The target is a peptide ABC transporter substrate-binding protein from Planctomycetia, possibly a single domain of it.

Target sequence: MVRQISEADWRILRQLEPIARDRFCDRILSEVVGRATDATVGSHERYLAVYRLLEKRDRALSDAFDGLRRSTAFLQLARMRSLGLITEEEFARFSPETRQVVAVFSGDSQA

Starting nanobody, numbered sequentially along the chain: QVQLQESGGGLVQTGGSLRLSCKASGRTSSTLTYAWSRQAPGKQREFVASIRVLFGTTYYSGSVKGRFTVSRDNAKETVYLQMNDLKPEDSAVYYCAASEYAISSDDLEEYDYWGRGTQVTVSS

A model of the two together, with the target as the first chain:
């Protein structure tokens, strides 16, 4: 049973993790802009909406990216892929073994 | 800012079939996960099925697996729930939900947008 990511794949994941995190933040910032510029809502309500949005998304950011370790690498890569935070070209850089394990997690259909 | 509108509910005999639709409008994207949930009178809302738009990945609760199929028409921004071999215990209000942030697609607390629901009633 393969539970450990190879050193080569680990280095790829470490390079991609900050990029994926930044993409997640870009998505959140796009939501913030939408809330902040909603002309149908008053300014105080818009301010509160942005505040509550950031509180909720900070938890999601932490849940997705906290504690990157070799022991959780496949799971974290699967999460990044299923959230659309890495491209298919980036995913193709991983070994066939890693891609197969991750595809089970991120592409899981209970068939 | 996604708006969801369910339709297709109704009354059906045990063993029958229904197809629910969830029309999505507003700021939709390929990073959305859609879920169907249901709530029967006096019971908690429960997860039924989900589909991640990216890759088309689906997931089903154990109680509906093999009988229900979730699918999506990208051109129409519509998610479907095909319900076959319906049983009286499937009677509930069915809700469509969506999120760009659902890591656990079966955790209904991770869904940001919700429809108003559509009633499904399965008679004995």
């Amino acid at each position: 049973m393969v539970r450990q990511i190879s050193e080569a794949d680990w280095r790829i994941l470490r390079q991609l993790e900050p990029i994926a995190r930044d993409r997640f933040c870009d998505r959140i910032l796009s939501e913030v802009v939408g809330r902040a510029t909603d002309a149908t809502v008053g300014s105080h309500e818009r301010y509160l909406a942005v505040y509550r949005l950031l509180e909720k998304r900070d938890r999601a950011l932490s849940d997705a990216f906290d504690g990157l370790r070799r022991s959780t690498a496949f799971l974290q890569l699967a999460r990044m892929r299923s959230l659309g935070l890495i491209t298919e070209e980036e995913f193709a850089r991983f070994s066939p073994e890693t891609r197969q394990v991750v595809a089970v997690f991120s592409g899981d259909s209970q068939a | 800012q996604v708006q969801l509108q369910e339709s297709g509910g109704g009354l059906v005999q045990t063993g029958g079939s229904l197809r629910l639709s969830c029309k999505a409008s507003g700021r939709t994207s390929s990073t959305l996960t859609y879920a169907w949930s249901r709530q029967a009178p006096g019971k908690q809302r429960e997860f039924v099925a989900s589909i991640r738009v990216l890759f088309g990945t689906t997931y089903y609760s154990g109680s509906v697996k093999g009988r229900f199929t979730v699918s999506r028409d990208n051109a129409k921004e519509t998610v479907y729930l095909q319900m076959n071999d319906l049983k009286p215990e499937d009677s509930a209000v069915y809700y469509c939900a969506a999120s760009e942030y659902a890591i656990s697609s079966d955790d209904l607390e991770e869904y940001d947008y919700w429809g108003r629901g559509t009633q499904v009633t399965v008679s004995s």

All structures and binding effects described here come from computational prediction, not from laboratory measurement.

## Trial 1: L54I/I103T

The starting nanobody is the first reference. Its CDR2 residue Leu54 grazes target Arg81, Ser82 and Gly84, while Ile103 in CDR3 rests against target Asp63, Ala64, Arg79 and Leu83. L54I/I103T is computed to be strongly unfavorable, and no reliable binding mode emerges. Threonine may be too polar for this helical patch, although either mutation could be responsible.

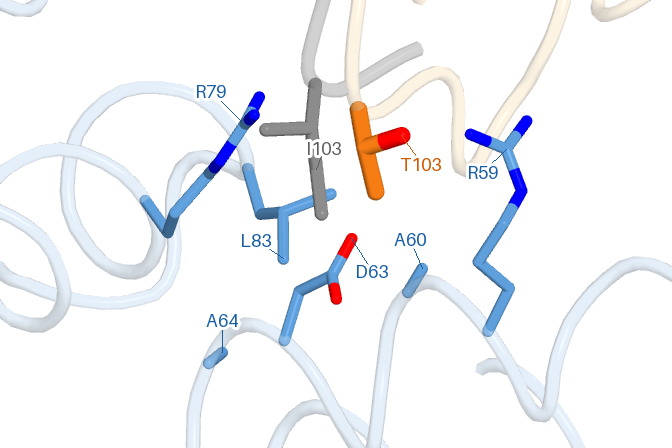
I103T near target Asp63, Ala64, Arg79 and Leu83, with the old side chain gray, the new one orange and target residues blue. These views use one predicted model apiece and draw its polar contacts as dashes; the text goes by what most predictions agree on, which may be fewer bonds.

## Trial 2: L54F/A102G

This trial enlarges binder Leu54 and removes the methyl group of CDR3 Ala102, which brushes target Leu83. The pair comes out far behind in the prediction, with its placement uncertain. Such light contacts explain little, though glycine could loosen the loop.

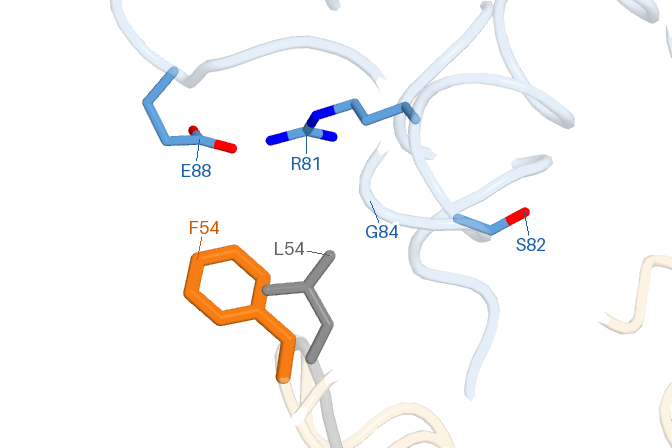
L54F beside target Arg81, Ser82 and Gly84.

## Trial 3: T58N/Y113E

Binder Thr58 in CDR2 just reaches target Gln110, and Tyr113 in CDR3 skims target Glu31 and Arg35. The mutations are computed to be highly unfavorable and leave no dependable complex. A new carboxylate might repel target Glu31, but the contacts do not establish a cause.

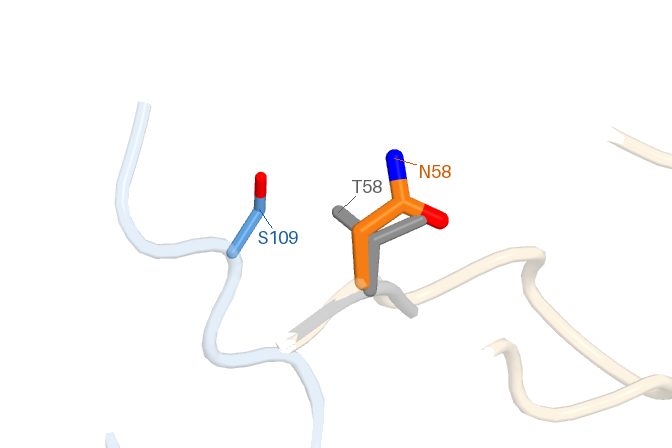
T58N near target Ser109.

## Trial 4: F55V/I103L

Binder Phe55 in CDR2 lies against target Arg81 and Glu88, and Ile103 against target Asp63, Ala64, Arg79 and Leu83. F55V/I103L comes out far ahead in the prediction and becomes the reference.

The nanobody shifts, placing Val55 on target Arg81 and Ser82, while Leu103 trades target Leu83 for Ala60. Binder Arg52 gains hydrogen bonds to the target backbone at Ser106 and Gly107, binder Tyr59 meets target Asp108, and binder Thr57 leaves target Gly107. The reshaped nonpolar side chains may let CDR2 seat better, but neither can be credited alone.

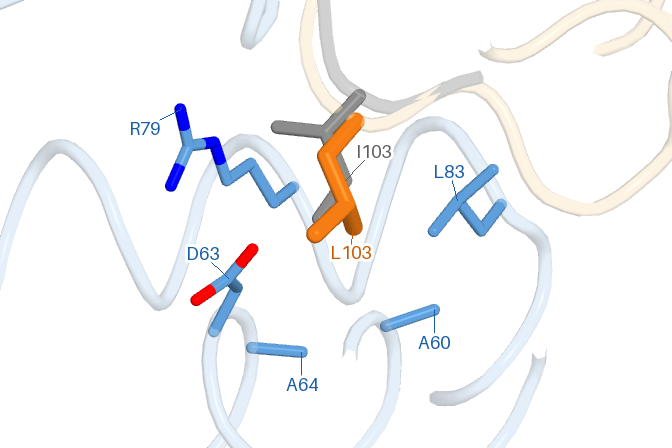
I103L among target Ala60, Asp63, Ala64 and Arg79.

## Trial 5: V55F/L103G

Binder Val55, on target Arg81 and Ser82, reverts to phenylalanine, and Leu103 loses the side chain touching target Ala60, Asp63, Ala64 and Arg79. The result is computed to be strongly unfavorable, with no trustworthy pose. Since the starting design accommodates Phe55, suspicion falls on glycine, which would leave the patch unfilled.

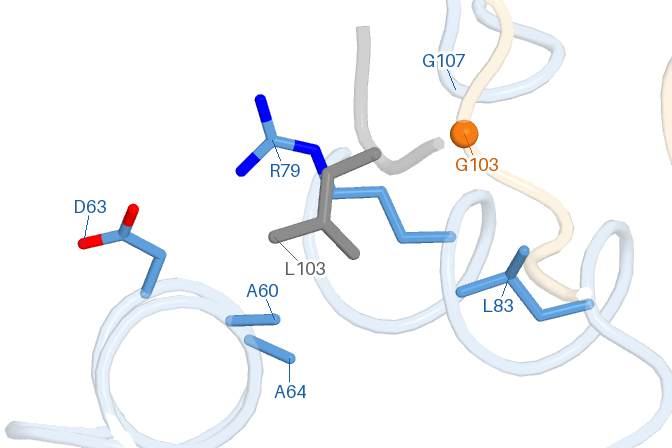
L103G with target Ala60, Asp63, Ala64 and Arg79.

## Trial 6: R52N/E109D

Binder Arg52 touches target Ser82, hydrogen-bonds to the backbone of Ser106 and Gly107, and pairs with Asp108. Binder Glu109 in CDR3 grazes target Lys56. R52N/E109D comes out far behind in the prediction and cannot be placed reliably. Asparagine lacks arginine's reach and charge, probably a greater loss than shortening a peripheral acid.

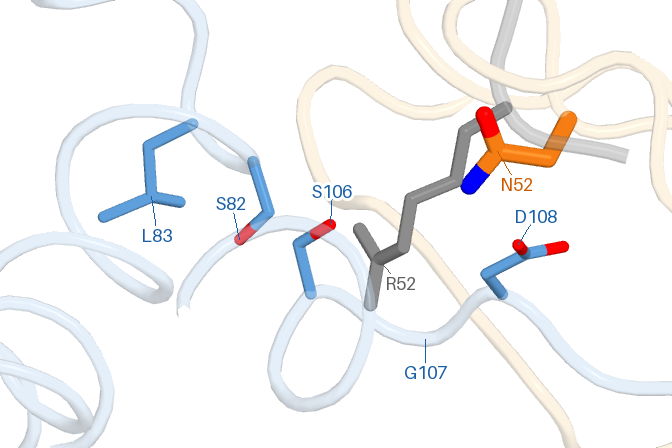
R52N near target Ser82, Ser106, Gly107 and Asp108.

## Trial 7: Y101K/S105R

In CDR3, Tyr101 nestles among target Phe24, Arg27, Ile28, Glu31 and Arg57, hydrogen-bonding to Glu31 and the Arg27 backbone. Binder Ser105 hydrogen-bonds to target Asp108. Making both binder residues basic is computed to be highly unfavorable, and the binding mode becomes uncertain. Lysine presumably substitutes poorly for a flat ring between arginines, while the larger residue at 105 may crowd its site.

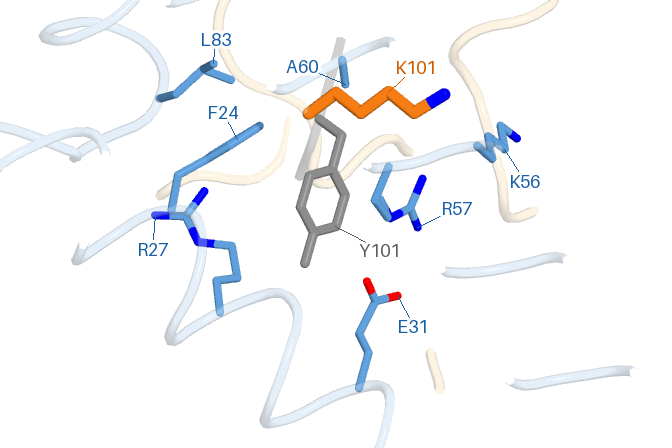
Y101K among target Phe24, Arg27, Glu31 and Arg57.

## Trial 8: L103V/Y113N

Binder Leu103 contacts target Ala60, Asp63, Ala64 and Arg79, whereas Tyr113 only brushes target Glu31. L103V/Y113N is computed to be favorable and becomes the reference, retaining Val55.

Val103 keeps leucine's partners, adds target Phe24 and forms a backbone hydrogen bond to target Arg79. Asn113 makes no lasting contact. Binder Asp107 and Glu109 gain salt bridges to target Arg59, although binder Glu110 approaches the like-charged target Asp63. The compact valine may let CDR3 settle closer, but its effect is not separated from that of Y113N.

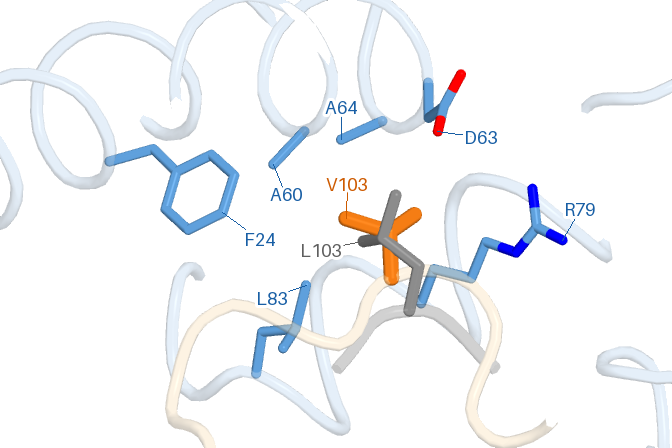
L103V with target Phe24, Ala60, Asp63, Ala64 and Arg79.

## Trial 9: Y101N/E109T

These mutations remove the binder's Tyr101 ring from the target's Phe24 and Ile28, and its Glu109 charge from the target's Arg59. The variant comes out far behind in the prediction, without a credible pose. Small neutral side chains probably replace neither the broad packing nor the salt bridge.

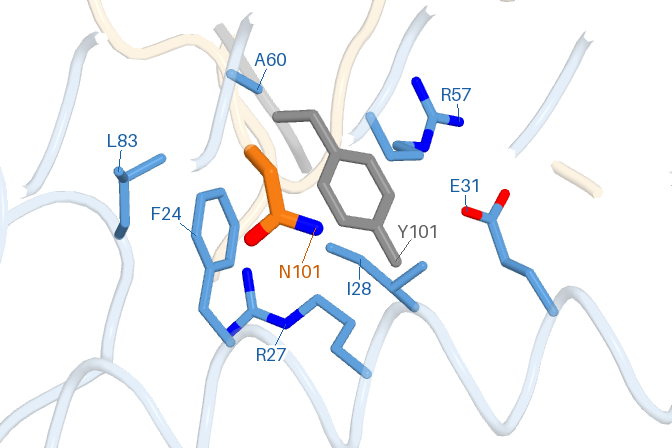
Y101N near target Phe24, Arg27, Ile28 and Glu31.

## Trial 10: R52K/Y101W

Binder Arg52 now hydrogen-bonds to target Ser82 and pairs with Asp108, while binder Tyr101 bonds to target Arg27 and Glu31. R52K/Y101W is computed to be strongly unfavorable. Both new residues keep the packing but lose these polar bonds. The salt bridges to target Arg59 also disappear, as does the contact of binder Val103 with target Phe24. Preserving charge and aromatic character seems insufficient without the original bonding geometry.

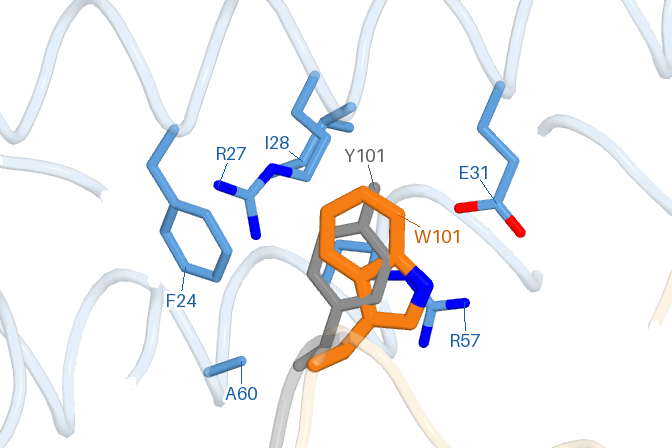
Y101W among target Phe24, Arg27, Glu31 and Arg57.

## Trial 11: Y59S/Y101D

Binder Tyr59 in CDR2 leans on target Asp108, and Tyr101 fills the site beside target Glu31. Replacing both rings comes out far behind in the prediction, leaving the complex poorly defined. Lost packing is a likely cause, perhaps compounded by repulsion between the new aspartate and target Glu31.

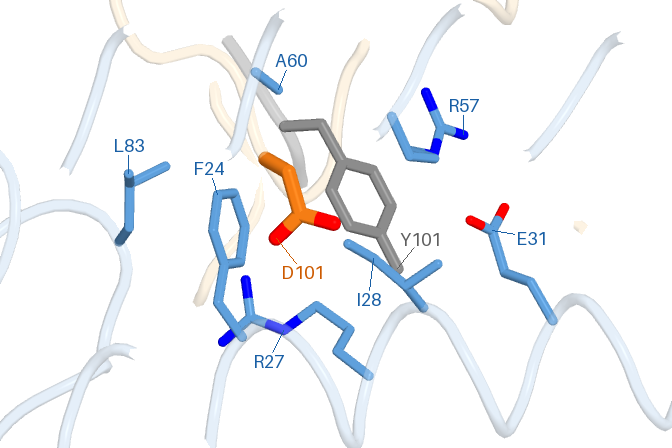
Y101D beside target Phe24, Ile28 and Glu31.

## Trial 12: Y59F/Y101W

The same binder tyrosines, on target Asp108 and beside target Glu31, now become other aromatics. The pair is computed to be unfavorable. Both rings keep their packing partners, but Trp101 lacks tyrosine's hydrogen bonds, and binder Glu100 loses its backbone hydrogen bond to target Arg27. These losses plausibly explain the setback, and the larger one in trial 10 suggests that R52K costs more than Y59F.

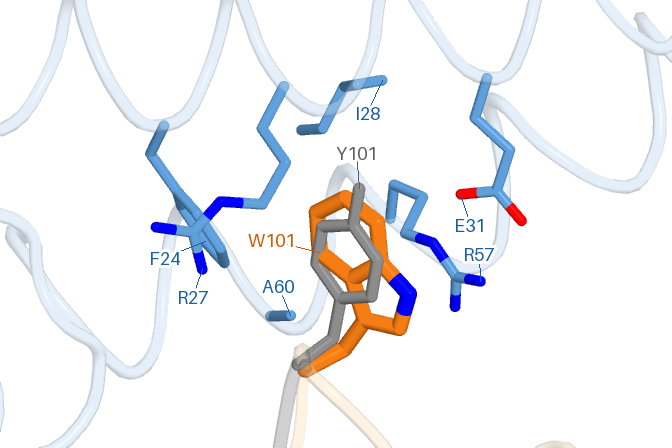
Y101W with target Arg27, Ile28, Glu31 and Arg57.

## Trial 13: V103P/S104F

Binder Val103 occupies the patch around target Ala60 and bonds through its backbone to target Arg79, which also hydrogen-bonds to binder Ser104. In the prediction, V103P/S104F comes out far behind, with no reliable placement. Proline may distort the loop, and phenylalanine offers bulk where serine offers a hydroxyl.

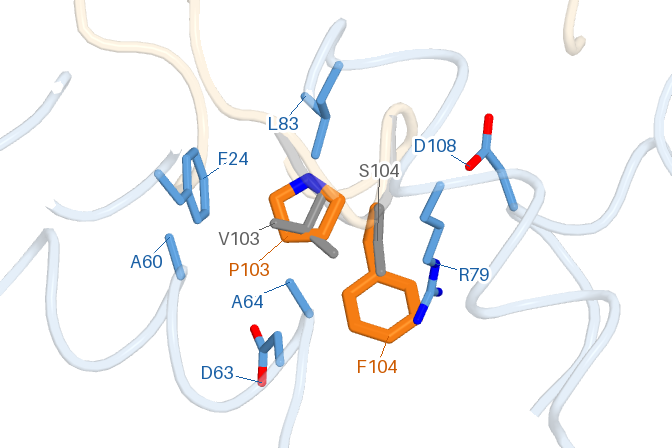
V103P/S104F near target Phe24, Ala60, Asp63 and Arg79.

## Trial 14: Y59F/E110Q

Binder Tyr59 rests on target Asp108, and Glu110 in CDR3 sits near target Asp63. The mutations come out about level in the prediction, so the reference stays. Phe59 keeps its contact, Gln110 hydrogen-bonds to target Asp63, and binder Val103 gains target Leu83. Binder Asp107, however, loses its salt bridge to target Arg59, which may offset the relief of repulsion.

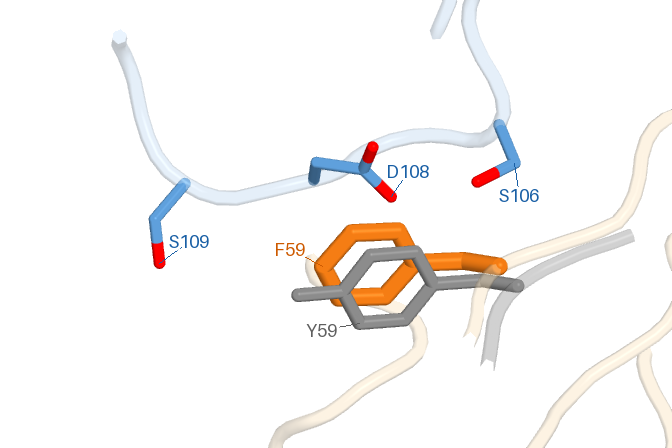
Y59F beside target Ser106, Asp108 and Ser109.

## Trial 15: R52Y/S105V

Binder Arg52 and Ser105 both engage target Asp108, by salt bridge and hydrogen bond respectively. R52Y/S105V is computed to be highly unfavorable and yields no dependable pose. The target's carboxylate probably loses its polar partners, since tyrosine is uncharged and valine has no hydroxyl.

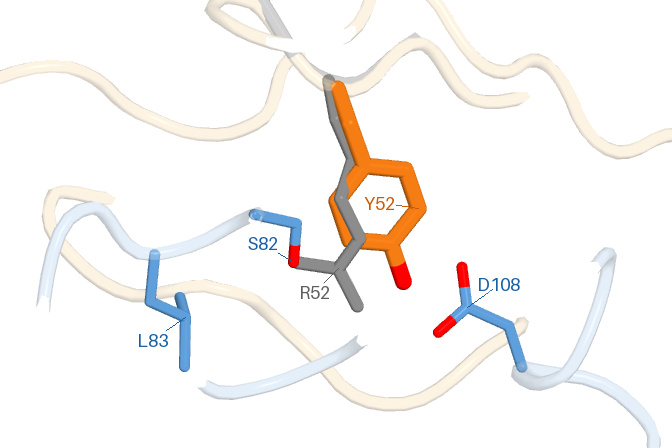
R52Y near target Ser82, Leu83 and Asp108.

## Trial 16: D106R/Y111I

In CDR3, Asp106 lightly touches target Asp108, and Tyr111 skims target Lys56. The variant comes out far behind in the prediction, its binding mode unresolved. The contacts do not explain this, though either residue might support the loop's shape.

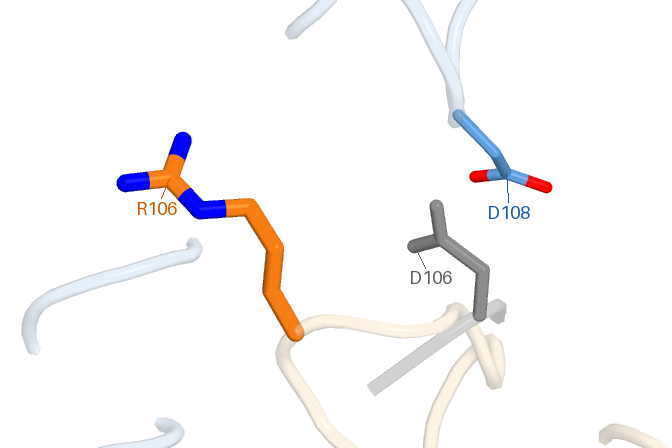
D106R beside target Asp108.

## Trial 17: Y101L/D106E

Leucine replaces binder Tyr101, hydrogen-bonded to target Arg27 and Glu31, while binder Asp106, at the fringe of target Asp108, is lengthened. The combination is computed to be strongly unfavorable, with no convincing complex. Hydrophobicity alone appears inadequate at position 101, although D106E may contribute.

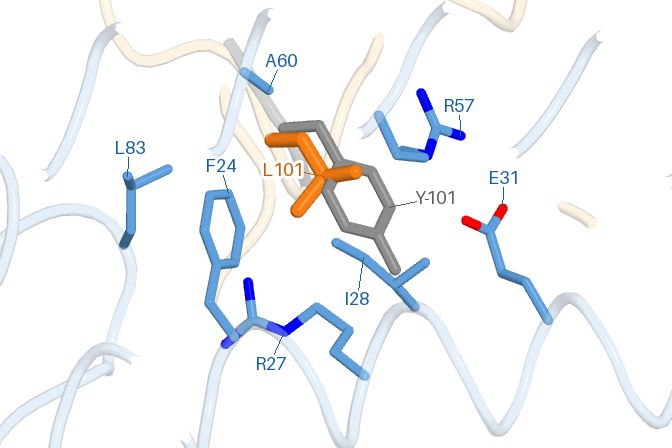
Y101L among target Phe24, Arg27, Ile28 and Glu31.

## Trial 18: S104Y/D112R

Binder Ser104 hydrogen-bonds to target Arg79, and Asp112 in CDR3 forms salt bridges with target Lys56 and Arg57. S104Y/D112R comes out far behind in the prediction. The nanobody moves, putting Tyr104 on target Lys56 and Arg112 near the like-charged target Arg35. Binder Thr31 in CDR1 leaves target Arg27 and Leu83, and binder Arg52 no longer packs against target Ser82. Charge reversal and added bulk could each drive this displacement.

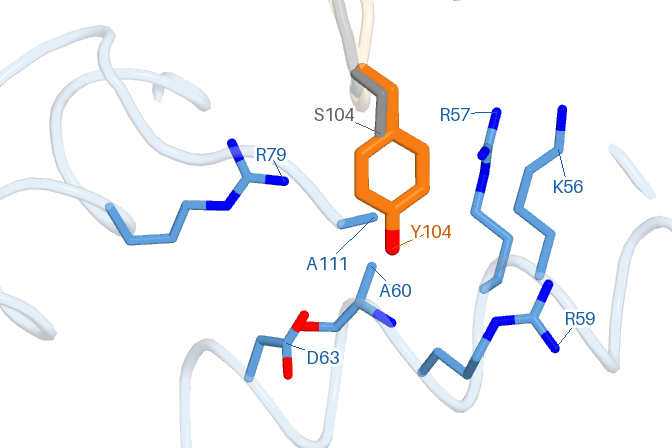
S104Y with target Lys56, Arg59, Asp63 and Arg79.

## What the target asks of a binder

The best design is the reference from trial 8, which carries F55V/I103V/Y113N and comes out far ahead of the start, with a confidently predicted interface.

Final sequence: QVQLQESGGGLVQTGGSLRLSCKASGRTSSTLTYAWSRQAPGKQREFVASIRVLVGTTYYSGSVKGRFTVSRDNAKETVYLQMNDLKPEDSAVYYCAASEYAVSSDDLEEYDNWGRGTQVTVSS

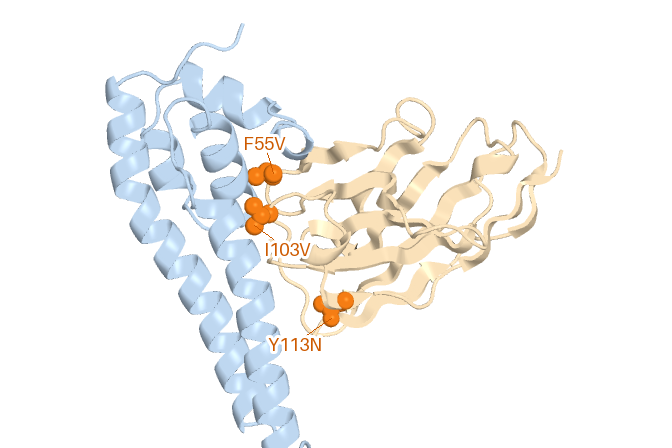
The final complex, with the target pale blue, the binder pale orange and the side chains changed by F55V/I103V/Y113N as orange spheres.

The predictions favor a CDR3 that sets Tyr101 against the target's helices, combining ring packing with hydrogen bonds to Glu31 and the Arg27 backbone. Binder position 103 suits a compact aliphatic residue, with valine in the best design, flanked by small polar residues at 104 and 105. Acids at binder positions 107, 109 and 112 complement target Arg59, Lys56 and Arg57. In CDR2, the favored combination is valine at 55, with arginine at 52 and an aromatic ring at 59 both facing target Asp108.

Because the mutations come in pairs, these individual preferences remain inferences. The predictions argue against replacing binder Tyr101 or Arg52 even conservatively, putting glycine, proline or threonine at 103, enlarging the serines at 104 and 105, or reversing CDR3's negative charges.